The target is an archaeal subunit of the KEOPS complex.

Target sequence: MRIRCELILDFKDEKQAKDVYQAVNLDDKGFIESHVEGNKIIAYVESKTIPSLLHTLDDYLACLSIAEKISGGED

Starting nanobody, numbered sequentially along the chain: QVQLVESGGGLVQAGGSLRLSCAASGYIDDSYNFGWFRQAPGKEREGVAAMLSRYGSPLYADSVKGRFTISRDKGKNTVYLQMDSLKPEDTATYYCAAVRGVGVGGLEYHWGQGTQVTVSS

Predicted structure:
């Protein structure tokens, strides 16, 4: 089995997207590649198994959830 | 279990500085992310700063950027928040949090009991 997932993350503006990208974009996330396009982060995840995909997504989404509470709370 | 204890809060004049500490004990591994949150009376708890990855830049709320610095002690499980140029609107109870993903749809939060920061004008 080969699983490919694309996440499109919309942010308020380019500054927020870049700040979040720099906070969570590291090689130690394993199987995630990402980049910034305008106010968006585009993330690509590839896995051979569903359990590995879920682990990768859980880790990434946990970071994004915290980032949202910090970046999105001033409104 | 993970236990977090904040310290370093107090009363300070506007323009002053404080350094908060968060001592973490129990089972701590690389799956945990650390952050600082605050809650003023009558308001919802809001995020202040976080370290979301080992090599990434710290993330800050816009209201504290350039004034606050989150860091971690290499030799201890202690996370710090250096707060400079404090303003009366920074008055709140400050909480340390450790957070990780725990499967589909779940986040595991561990909170400290909080430390009070009061900034007088």
């Amino acid at each position: 089995m080969r699983i490919r997932c694309e996440l499109i993350l919309d942010f308020k503006d380019e500054k927020q997207a870049k700040d979040v990208y720099q906070a969570v974009n590291l090689d130690d996330k394993g199987f995630i590649e990402s980049h910034v396009e305008g106010n968006k982060i585009i993330a690509y995840v590839e896995s051979k198994t569903i359990p590995s995909l879920l682990h990768t997504l859980d880790d990434y989404l946990a970071c994004l959830s915290i980032a949202e509470k910090i970046s999105g709370g001033e409104d | 279990q993970v236990q977090l204890v904040e310290s370093g809060g107090g009363l300070v004049q506007a323009g002053g500085s404080l350094r908060l500490s968060c001592a973490a004990s129990g089972y701590i591994d690389d799956s945990y992310n650390f952050g600082w949150f605050r809650q003023a009376p009558g308001k919802e708890r809001e995020g202040v700063a976080a370290m979301l990855s080992r090599y990434g830049s710290p993330l800050y709320a816009d209201s504290v950027k350039g004034r606050f610095t989150i860091s971690r002690d290499k030799g201890k499980n202690t996370v710090y928040l250096q707060m400079d140029s404090l303003k009366p609107e920074d008055t709140a109870t400050y909480y340390c949090a450790a957070v990780r993903g725990v499967g589909v749809g779940g986040l595991e939060y561990h909170w400290g009991q909080g430390t009070q920061v009061t900034v007088s004008s």

All structures and binding outcomes here come from computation, and none has been measured.

What does S57M do in the nanobody's CDR2, where Ser57 rests against target Gln22 and shares a backbone-to-backbone hydrogen bond with it?

Result: Predicted affinity is about the same, so the starting sequence remains the working design. Met57 keeps both interactions, probably because a bond between backbones depends little on the side chain.

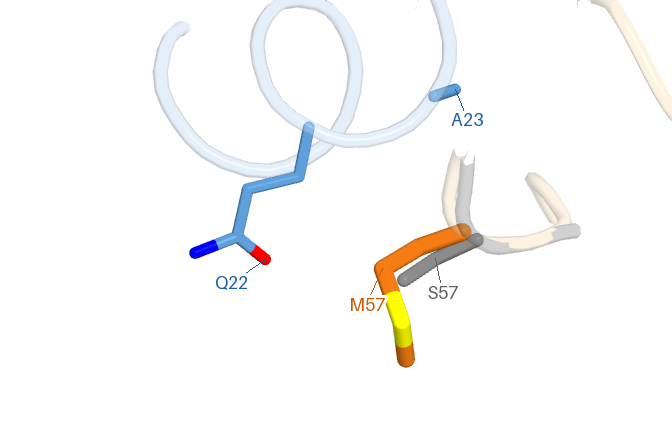
S57M beside target Gln22 and Ala23, with the old side chain gray, the new one orange and target residues blue. In every panel, a dashed line is a polar contact in that particular model; the discussion ignores those that don't recur across predictions.

What happens with R54Q in CDR2 and Y109E in CDR3? Arg54 lies against target Asp28 in a salt bridge, while Tyr109 only grazes target Lys69.

Result: There is no clear predicted gain or loss, and neither mutation is kept. Gln54 just brushes Asp28, and Glu109 stays at the fringe of Lys69. The lost salt bridge seems to matter little, although the two changes could offset each other.

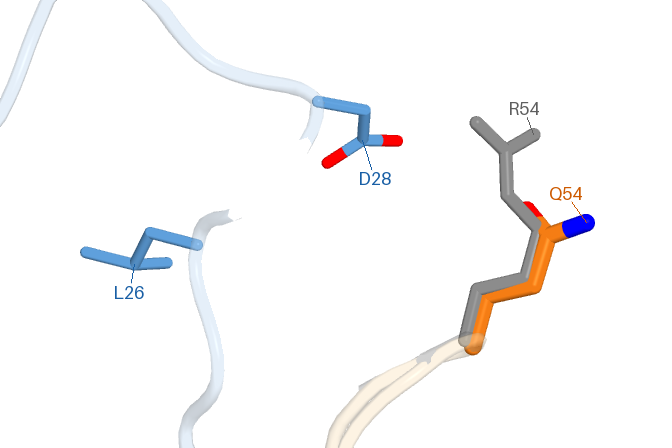
R54Q with target Leu26 and Asp28.

How does a mutant combining S53P, G56L, S57N and G101S fare? In CDR2, Ser53 hydrogen-bonds to the backbone of target Ala23, Gly56 skims target Gln22 and Ala23, and Ser57 holds Gln22. In CDR3, Gly101 lightly touches target Asp58 and Ala62.

Result: It is a far poorer predicted binder and is dropped. It cannot be placed reliably on the target, so its contacts are unknown. Adding a proline and removing two glycines may restrict the loops' shapes, but no single mutation can be blamed.

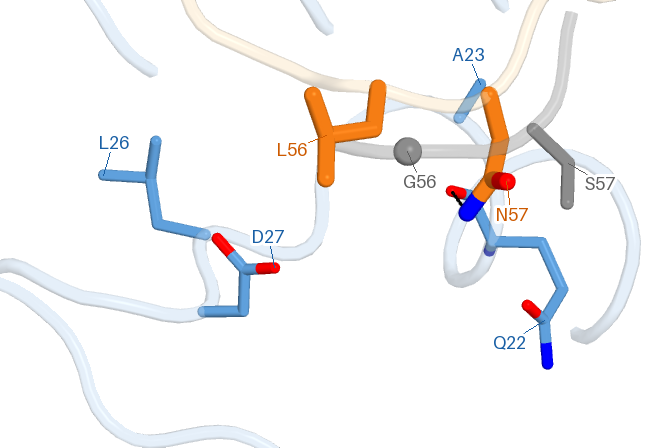
S57N and G56L near target Gln22, Ala23, Leu26 and Asp27.

What about L52Y and Y55W in CDR2 with L107I and Y109P in CDR3? Leu52 nestles among target Ala23, Val24, Cys63, Ile66 and Ala67, and Tyr55 has no steady partner. Leu107 meets target Ala62, and Tyr109 grazes target Lys69.

Result: Predicted affinity decreases sharply, and the working design stands. No dependable binding position emerges. Tyrosine may be too bulky for the nonpolar patch around Leu52, though the other mutations could also be responsible.

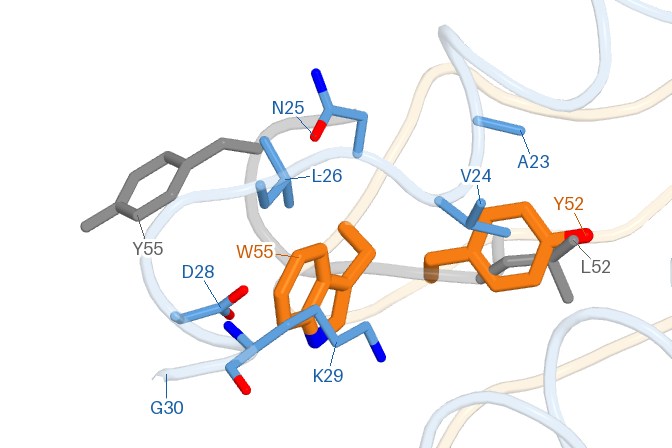
L52Y and Y55W laid onto the earlier design's pose, near target Ala23, Val24, Leu26 and Asp28.

Does R54Y alone make a difference, replacing the CDR2 arginine that pairs with target Asp28?

Result: The mutant is expected to bind about as well as before and is not adopted. Tyr54 makes no lasting contact, while binder Leu59 picks up target Val20. As with glutamine at position 54, the salt bridge appears dispensable.

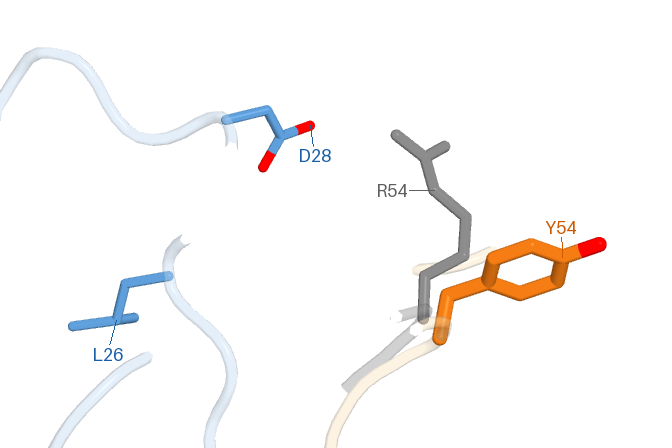
R54Y with target Leu26 and Asp28.

What follows from S53P and Y55V in CDR2, where Ser53 bonds to the backbone of target Ala23 and Tyr55 has no regular contact?

Result: This is a predicted loss, and the pair is discarded. The modelled complex is too uncertain to read. Proline removes the serine hydroxyl and constrains the backbone, which could explain why both mutants containing it fall behind, but it is never tested alone.

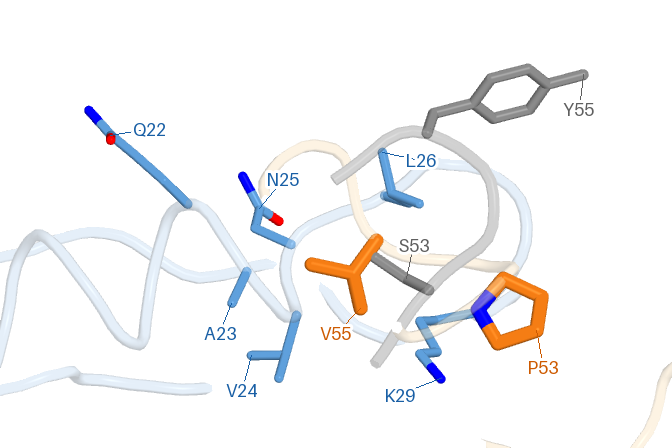
Y55V and S53P laid onto the earlier design's pose, beside target Gln22 through Leu26 and Lys29.

What is the effect of A50Y, at a CDR2 alanine that only just reaches target Ile66 and Ile70?

Result: The mutant is predicted to bind much more weakly, so Ala50 stays. No convincing arrangement on the target is found. A likely reason is that the ring needs more room than the helix bearing these isoleucines allows.

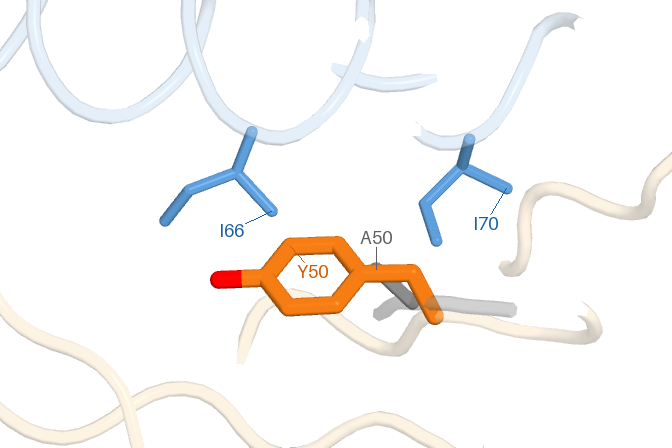
A50Y facing target Ile66 and Ile70.

How do S31R in CDR1 and L59M in CDR2 perform together? Ser31 has no stable contact, while Leu59 lies against target Asp19, Ala23, Ala67 and Ile70.

Result: Predicted affinity increases, and this mutant becomes the working design. Arg31 forms a salt bridge with target Asp59, and both touches and hydrogen-bonds to target His55. Met59 keeps the leucine's partners and adds target Val20 and Ser71. Binder Asn33 now meets target Cys63, and binder Phe37 and Ala50 settle on target Ile66. The hydrogen bonds from binder Ser53 and Ser57 disappear, as does a salt bridge from binder Lys65 to target Asp19. The new charge pair and broader packing plausibly outweigh those losses.

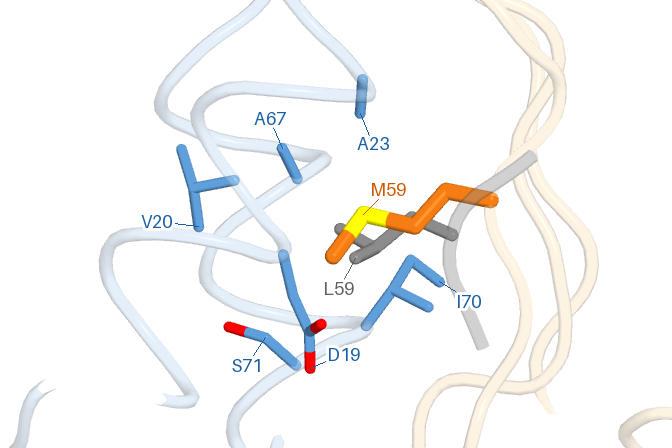
L59M among target Asp19, Val20, Ala23, Ala67, Ile70 and Ser71.

What comes of adding F34Y in CDR1 and V102F, G106S and L107I in CDR3? Phe34 skims target Ile66, Val102 skims target Asp58, Gly106 has no steady partner, and Leu107 rests on target Ala62.

Result: The mutant is a better predicted binder, and all four mutations are carried forward. Ile107 shifts to target Leu61, while the other three new residues engage no more than the old ones. Binder Tyr109 gains contact with target Ser65 and a hydrogen bond to the Ile66 backbone. CDR3 may sit better along this helix, though the credit belongs to the set.

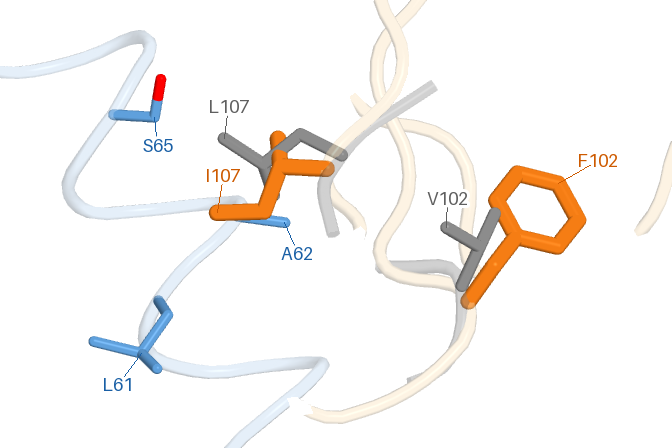
L107I and V102F with target Leu61, Ala62 and Ser65.

What if R31V, L52F, M59V and V99S alter all three loops at once? Arg31 engages target His55 and Asp59, and Leu52 now touches target Ala23 and Val24. Met59 spans the target helices bearing Val20 and Ile70, and Val99 leans on target Ile66.

Result: A large predicted loss follows, and none is kept. The mutant has no trustworthy placement. Valine cannot form Arg31's salt bridge, and the other changes reshape nonpolar contacts, so several causes are possible.

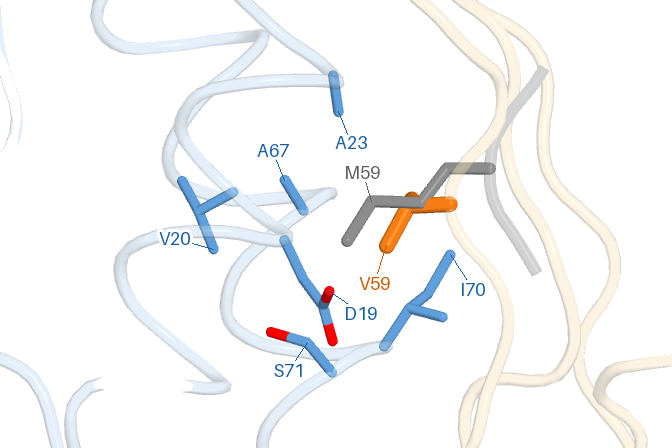
M59V with target Asp19, Val20, Ala23, Ala67, Ile70 and Ser71.

What happens when R31S and M59L restore two starting residues? Arg31 holds target His55 and Asp59, and Met59 covers target Asp19, Val20, Ala23, Ala67, Ile70 and Ser71.

Result: The mutant is expected to be a much weaker binder, so Arg31 and Met59 remain. Ser31 loses hold of the target, and Leu59 reaches only Asp19, Ala67 and Ile70. Binder Asn33 and Phe37 let go of target Cys63 and Ile66, respectively. The hydrogen bonds from binder Ser53 and Ser57 return but apparently do not compensate. This supports the pair's value without separating its members.

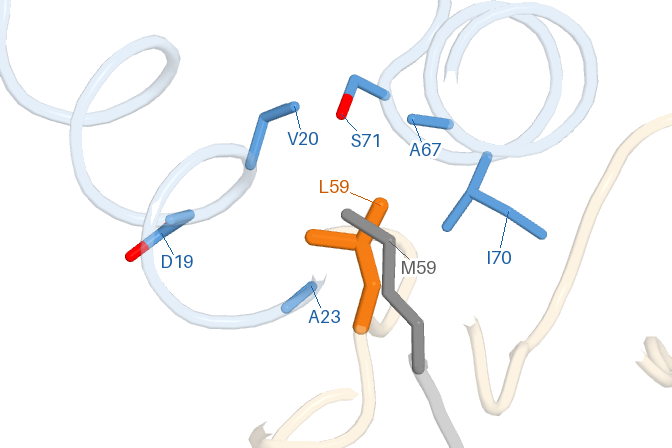
M59L beside target Asp19, Val20, Ala23, Ala67, Ile70 and Ser71.

How does the design respond to A50V and G103S? Ala50 in CDR2 now sits against target Ile66 and Ile70, and the backbone of Gly103 in CDR3 hydrogen-bonds to target Asp58.

Result: Predicted affinity decreases greatly, and both are set aside. Val50 still touches the isoleucines, but Ser103 loses the hydrogen bond. Binder Val104 gains target Leu57, while binder Asn33 loses target Cys63 and binder Met59 loses target Val20. Extra bulk at either small residue may nudge the binder out of position.

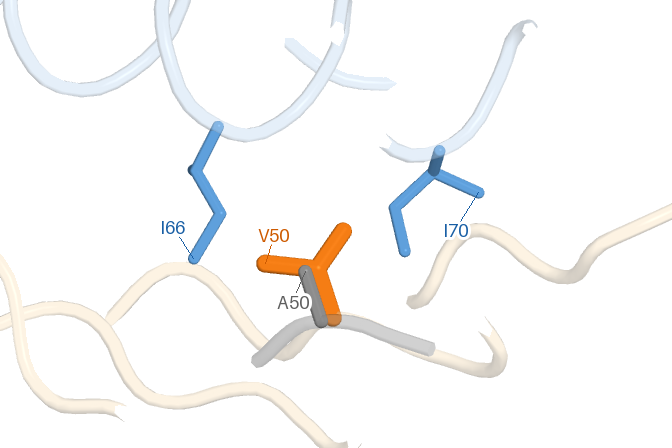
A50V facing target Ile66 and Ile70.

What does D29S do, at a CDR1 aspartate with no consistent target contact?

Result: It makes a far poorer predicted binder, and Asp29 is retained. Ser29 has no steady partner either. Binder Leu52 gains target Ala67, but binder Asn33 leaves target Cys63, and binder Phe37 and Ala50 leave target Ile66. Direct contacts do not explain the loss; an effect on loop shape or overall charge is possible.

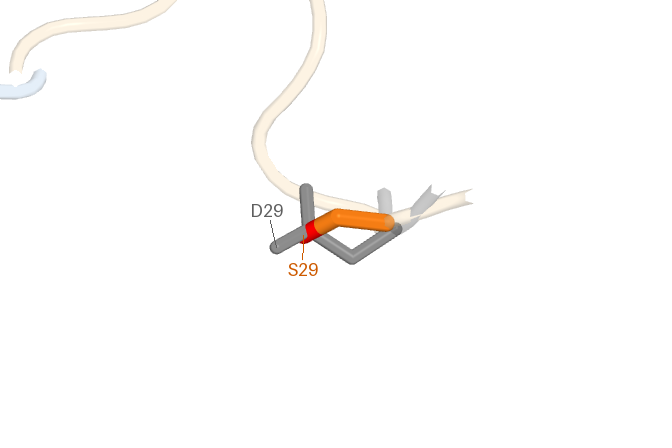
D29S, with no target residue near enough to draw.

How does A50Y fare in the current working design, with Ala50 seated on target Ile66 and Ile70?

Result: Again the mutant is predicted to bind far more weakly, with no reliable placement, and it is dropped. Every mutant with a larger residue here has lost heavily, suggesting a space that fits little more than a methyl group.

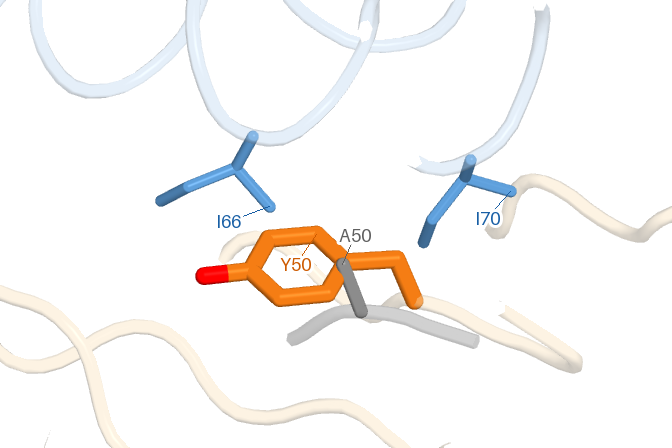
A50Y next to target Ile66 and Ile70.

What about M59D in CDR2 with F102H in CDR3? Met59 stretches from target Asp19, Val20 and Ala23 to Ala67, Ile70 and Ser71, while Phe102 brushes target Asp58.

Result: Predicted affinity holds roughly level, and the working design is unchanged. Binder Asp59 keeps only Ala23 and Ile70, and His102 remains peripheral. Binder Asn33, Leu52 and Tyr109 lose some packing, but binder Tyr55 gains target Ile32, Asp59 and Tyr60. That rearrangement may compensate, so methionine does not appear essential at position 59.

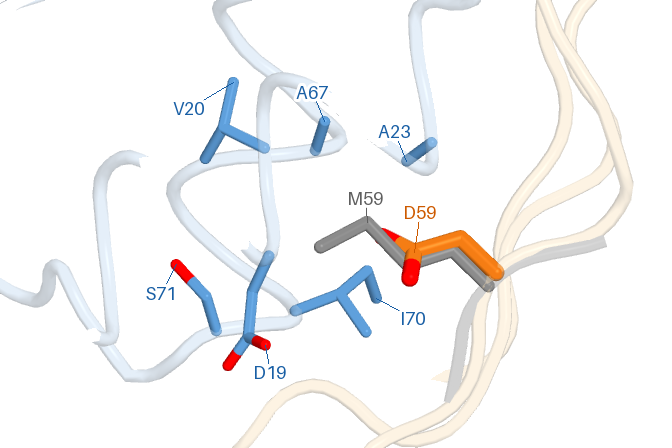
M59D among target Asp19, Val20, Ala23, Ala67, Ile70 and Ser71.

What is the effect of G56D, at a CDR2 glycine that now has no consistent target contact?

Result: The mutant is predicted to bind more tightly and becomes the working design. Asp56 finds no steady partner, but its neighbor Tyr55 now lies against target Val24 and Cys63 and hydrogen-bonds to the Val24 backbone. Binder Tyr109 gives up its packing against target Ser65. The benefit is probably indirect, through a loop shape that presents Tyr55 to the target.

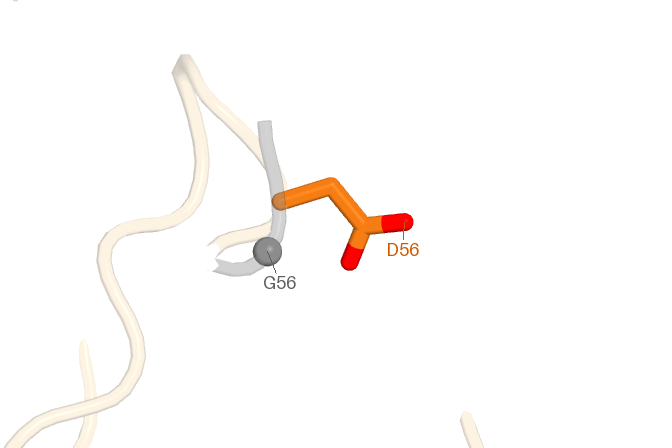
G56D, with no target residue within drawing range.

How do Y34D, L52K, Y55R and Y109W act together across the three loops? Tyr34 grazes target Ile66, Leu52 touches target Ala23 and Cys63, and Tyr55 engages target Val24, Leu26 and Cys63. Tyr109 hydrogen-bonds to target Ser65 and the Ile66 backbone and leans on Lys69.

Result: The predicted loss is large, and the mutant is discarded. Asp34 stays marginal, Lys52 keeps Cys63 and bonds to the Ala23 backbone, and Arg55 trades the tyrosine's contacts for a salt bridge with target Asp27. Trp109 covers Ser65, Ile66 and Lys69 without hydrogen bonds. The backbones of binder Val104 and Gly105 bond to target Asp58. The new polar contacts may not repay the lost tyrosine interactions or the cost of placing charge on a nonpolar patch.

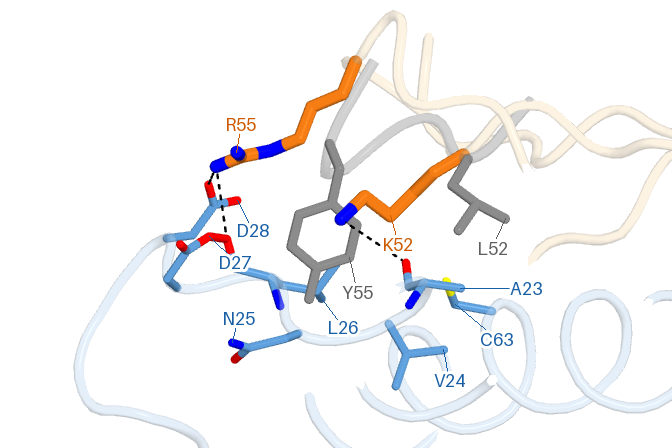
Y55R and L52K near target Ala23, Val24, Leu26, Asp27 and Cys63, with the old binder laid onto the new pose.

What comes of R31G and N33K in CDR1 with L52K and Y55F in CDR2? Arg31 meets target His55 and Asp59. Asn33, Leu52 and Tyr55 surround target Cys63, with Leu52 also on target Ala23 and Tyr55 on target Val24 and Leu26.

Result: This mutant is expected to be a far weaker binder and is not kept. Gly31 has no steady contact, while Lys33 takes over the Asp59 salt bridge and still touches Cys63. Lys52 keeps the leucine's partners, bonds to the Ala23 backbone and pairs with target Asp27. Phe55, lacking a hydroxyl, loses the Val24 hydrogen bond and moves to Asp27. Stripping water from two lysines may cost more than their salt bridges return, though no cause is isolated.

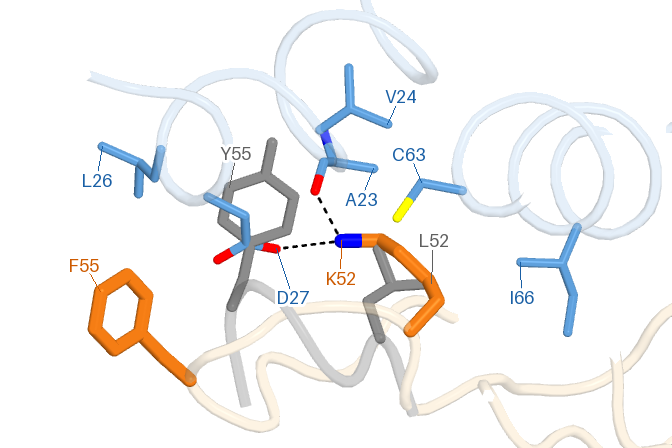
Y55F and L52K near target Ala23, Val24, Asp27 and Cys63, with the old binder laid onto the new pose.

What does V104T do in CDR3, where Val104 lightly touches target Asp58?

Result: Predicted affinity is essentially unchanged, and Val104 stays. Thr104 makes no lasting contact, so this similarly sized replacement probably lies too far out to matter.

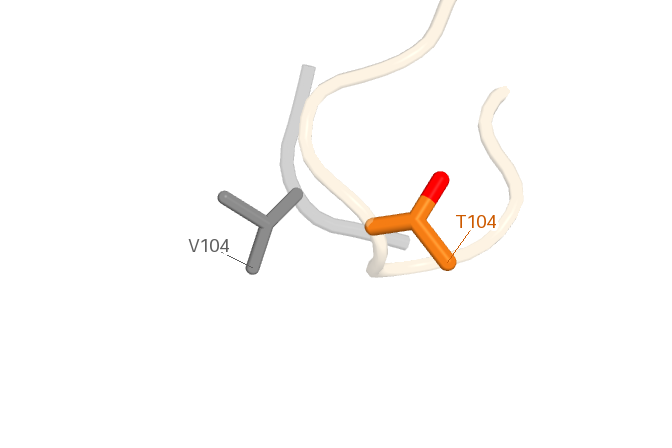
V104T, with no target residue close enough to show.

The best design overall carries S31R, F34Y, G56D, L59M, V102F, G106S and L107I. It is a far better predicted binder than the start, and its interface is modelled with confidence.

Final sequence: QVQLVESGGGLVQAGGSLRLSCAASGYIDDRYNYGWFRQAPGKEREGVAAMLSRYDSPMYADSVKGRFTISRDKGKNTVYLQMDSLKPEDTATYYCAAVRGFGVGSIEYHWGQGTQVTVSS

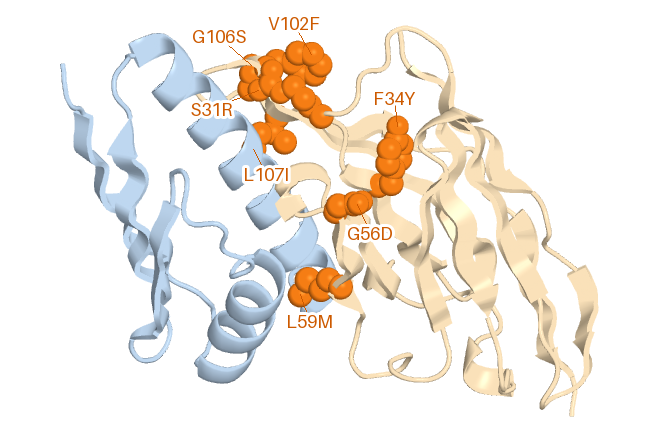
The whole final complex, with the target pale blue, the binder pale orange and side chains that differ from the start as orange spheres.

What, then, does this target want from a binder?

The predictions favor close nonpolar packing across its helices. Binder Phe37, Ala50 and Val99 cover target Ile66, with position 50 best kept small. Leucine suits binder position 52, against target Ala23 and Cys63. Methionine at 59 reaches from target Val20 to Ile70, although aspartate is tolerated there alongside F102H.

Around this core, they favor well-placed polar groups. Arginine at binder position 31, favored together with Met59, pairs with target Asp59. Tyrosines at 55 and 109 combine packing with hydrogen bonds near target Val24 and Ser65. In CDR3, the Gly103 backbone bonds to target Asp58, and Ile107 rests on target Leu61 and Ser65. Aspartates at binder positions 29 and 56 are preferred despite having no steady contact, while the changes tried singly at 54, 57 and 104 matter little.

The predictions disfavor bulk at binder position 50 and serine at 29. On the less certain evidence of combined mutations, they also disfavor aromatic residues or lysine at 52, proline at 53, and trading fitted packing for extra salt bridges.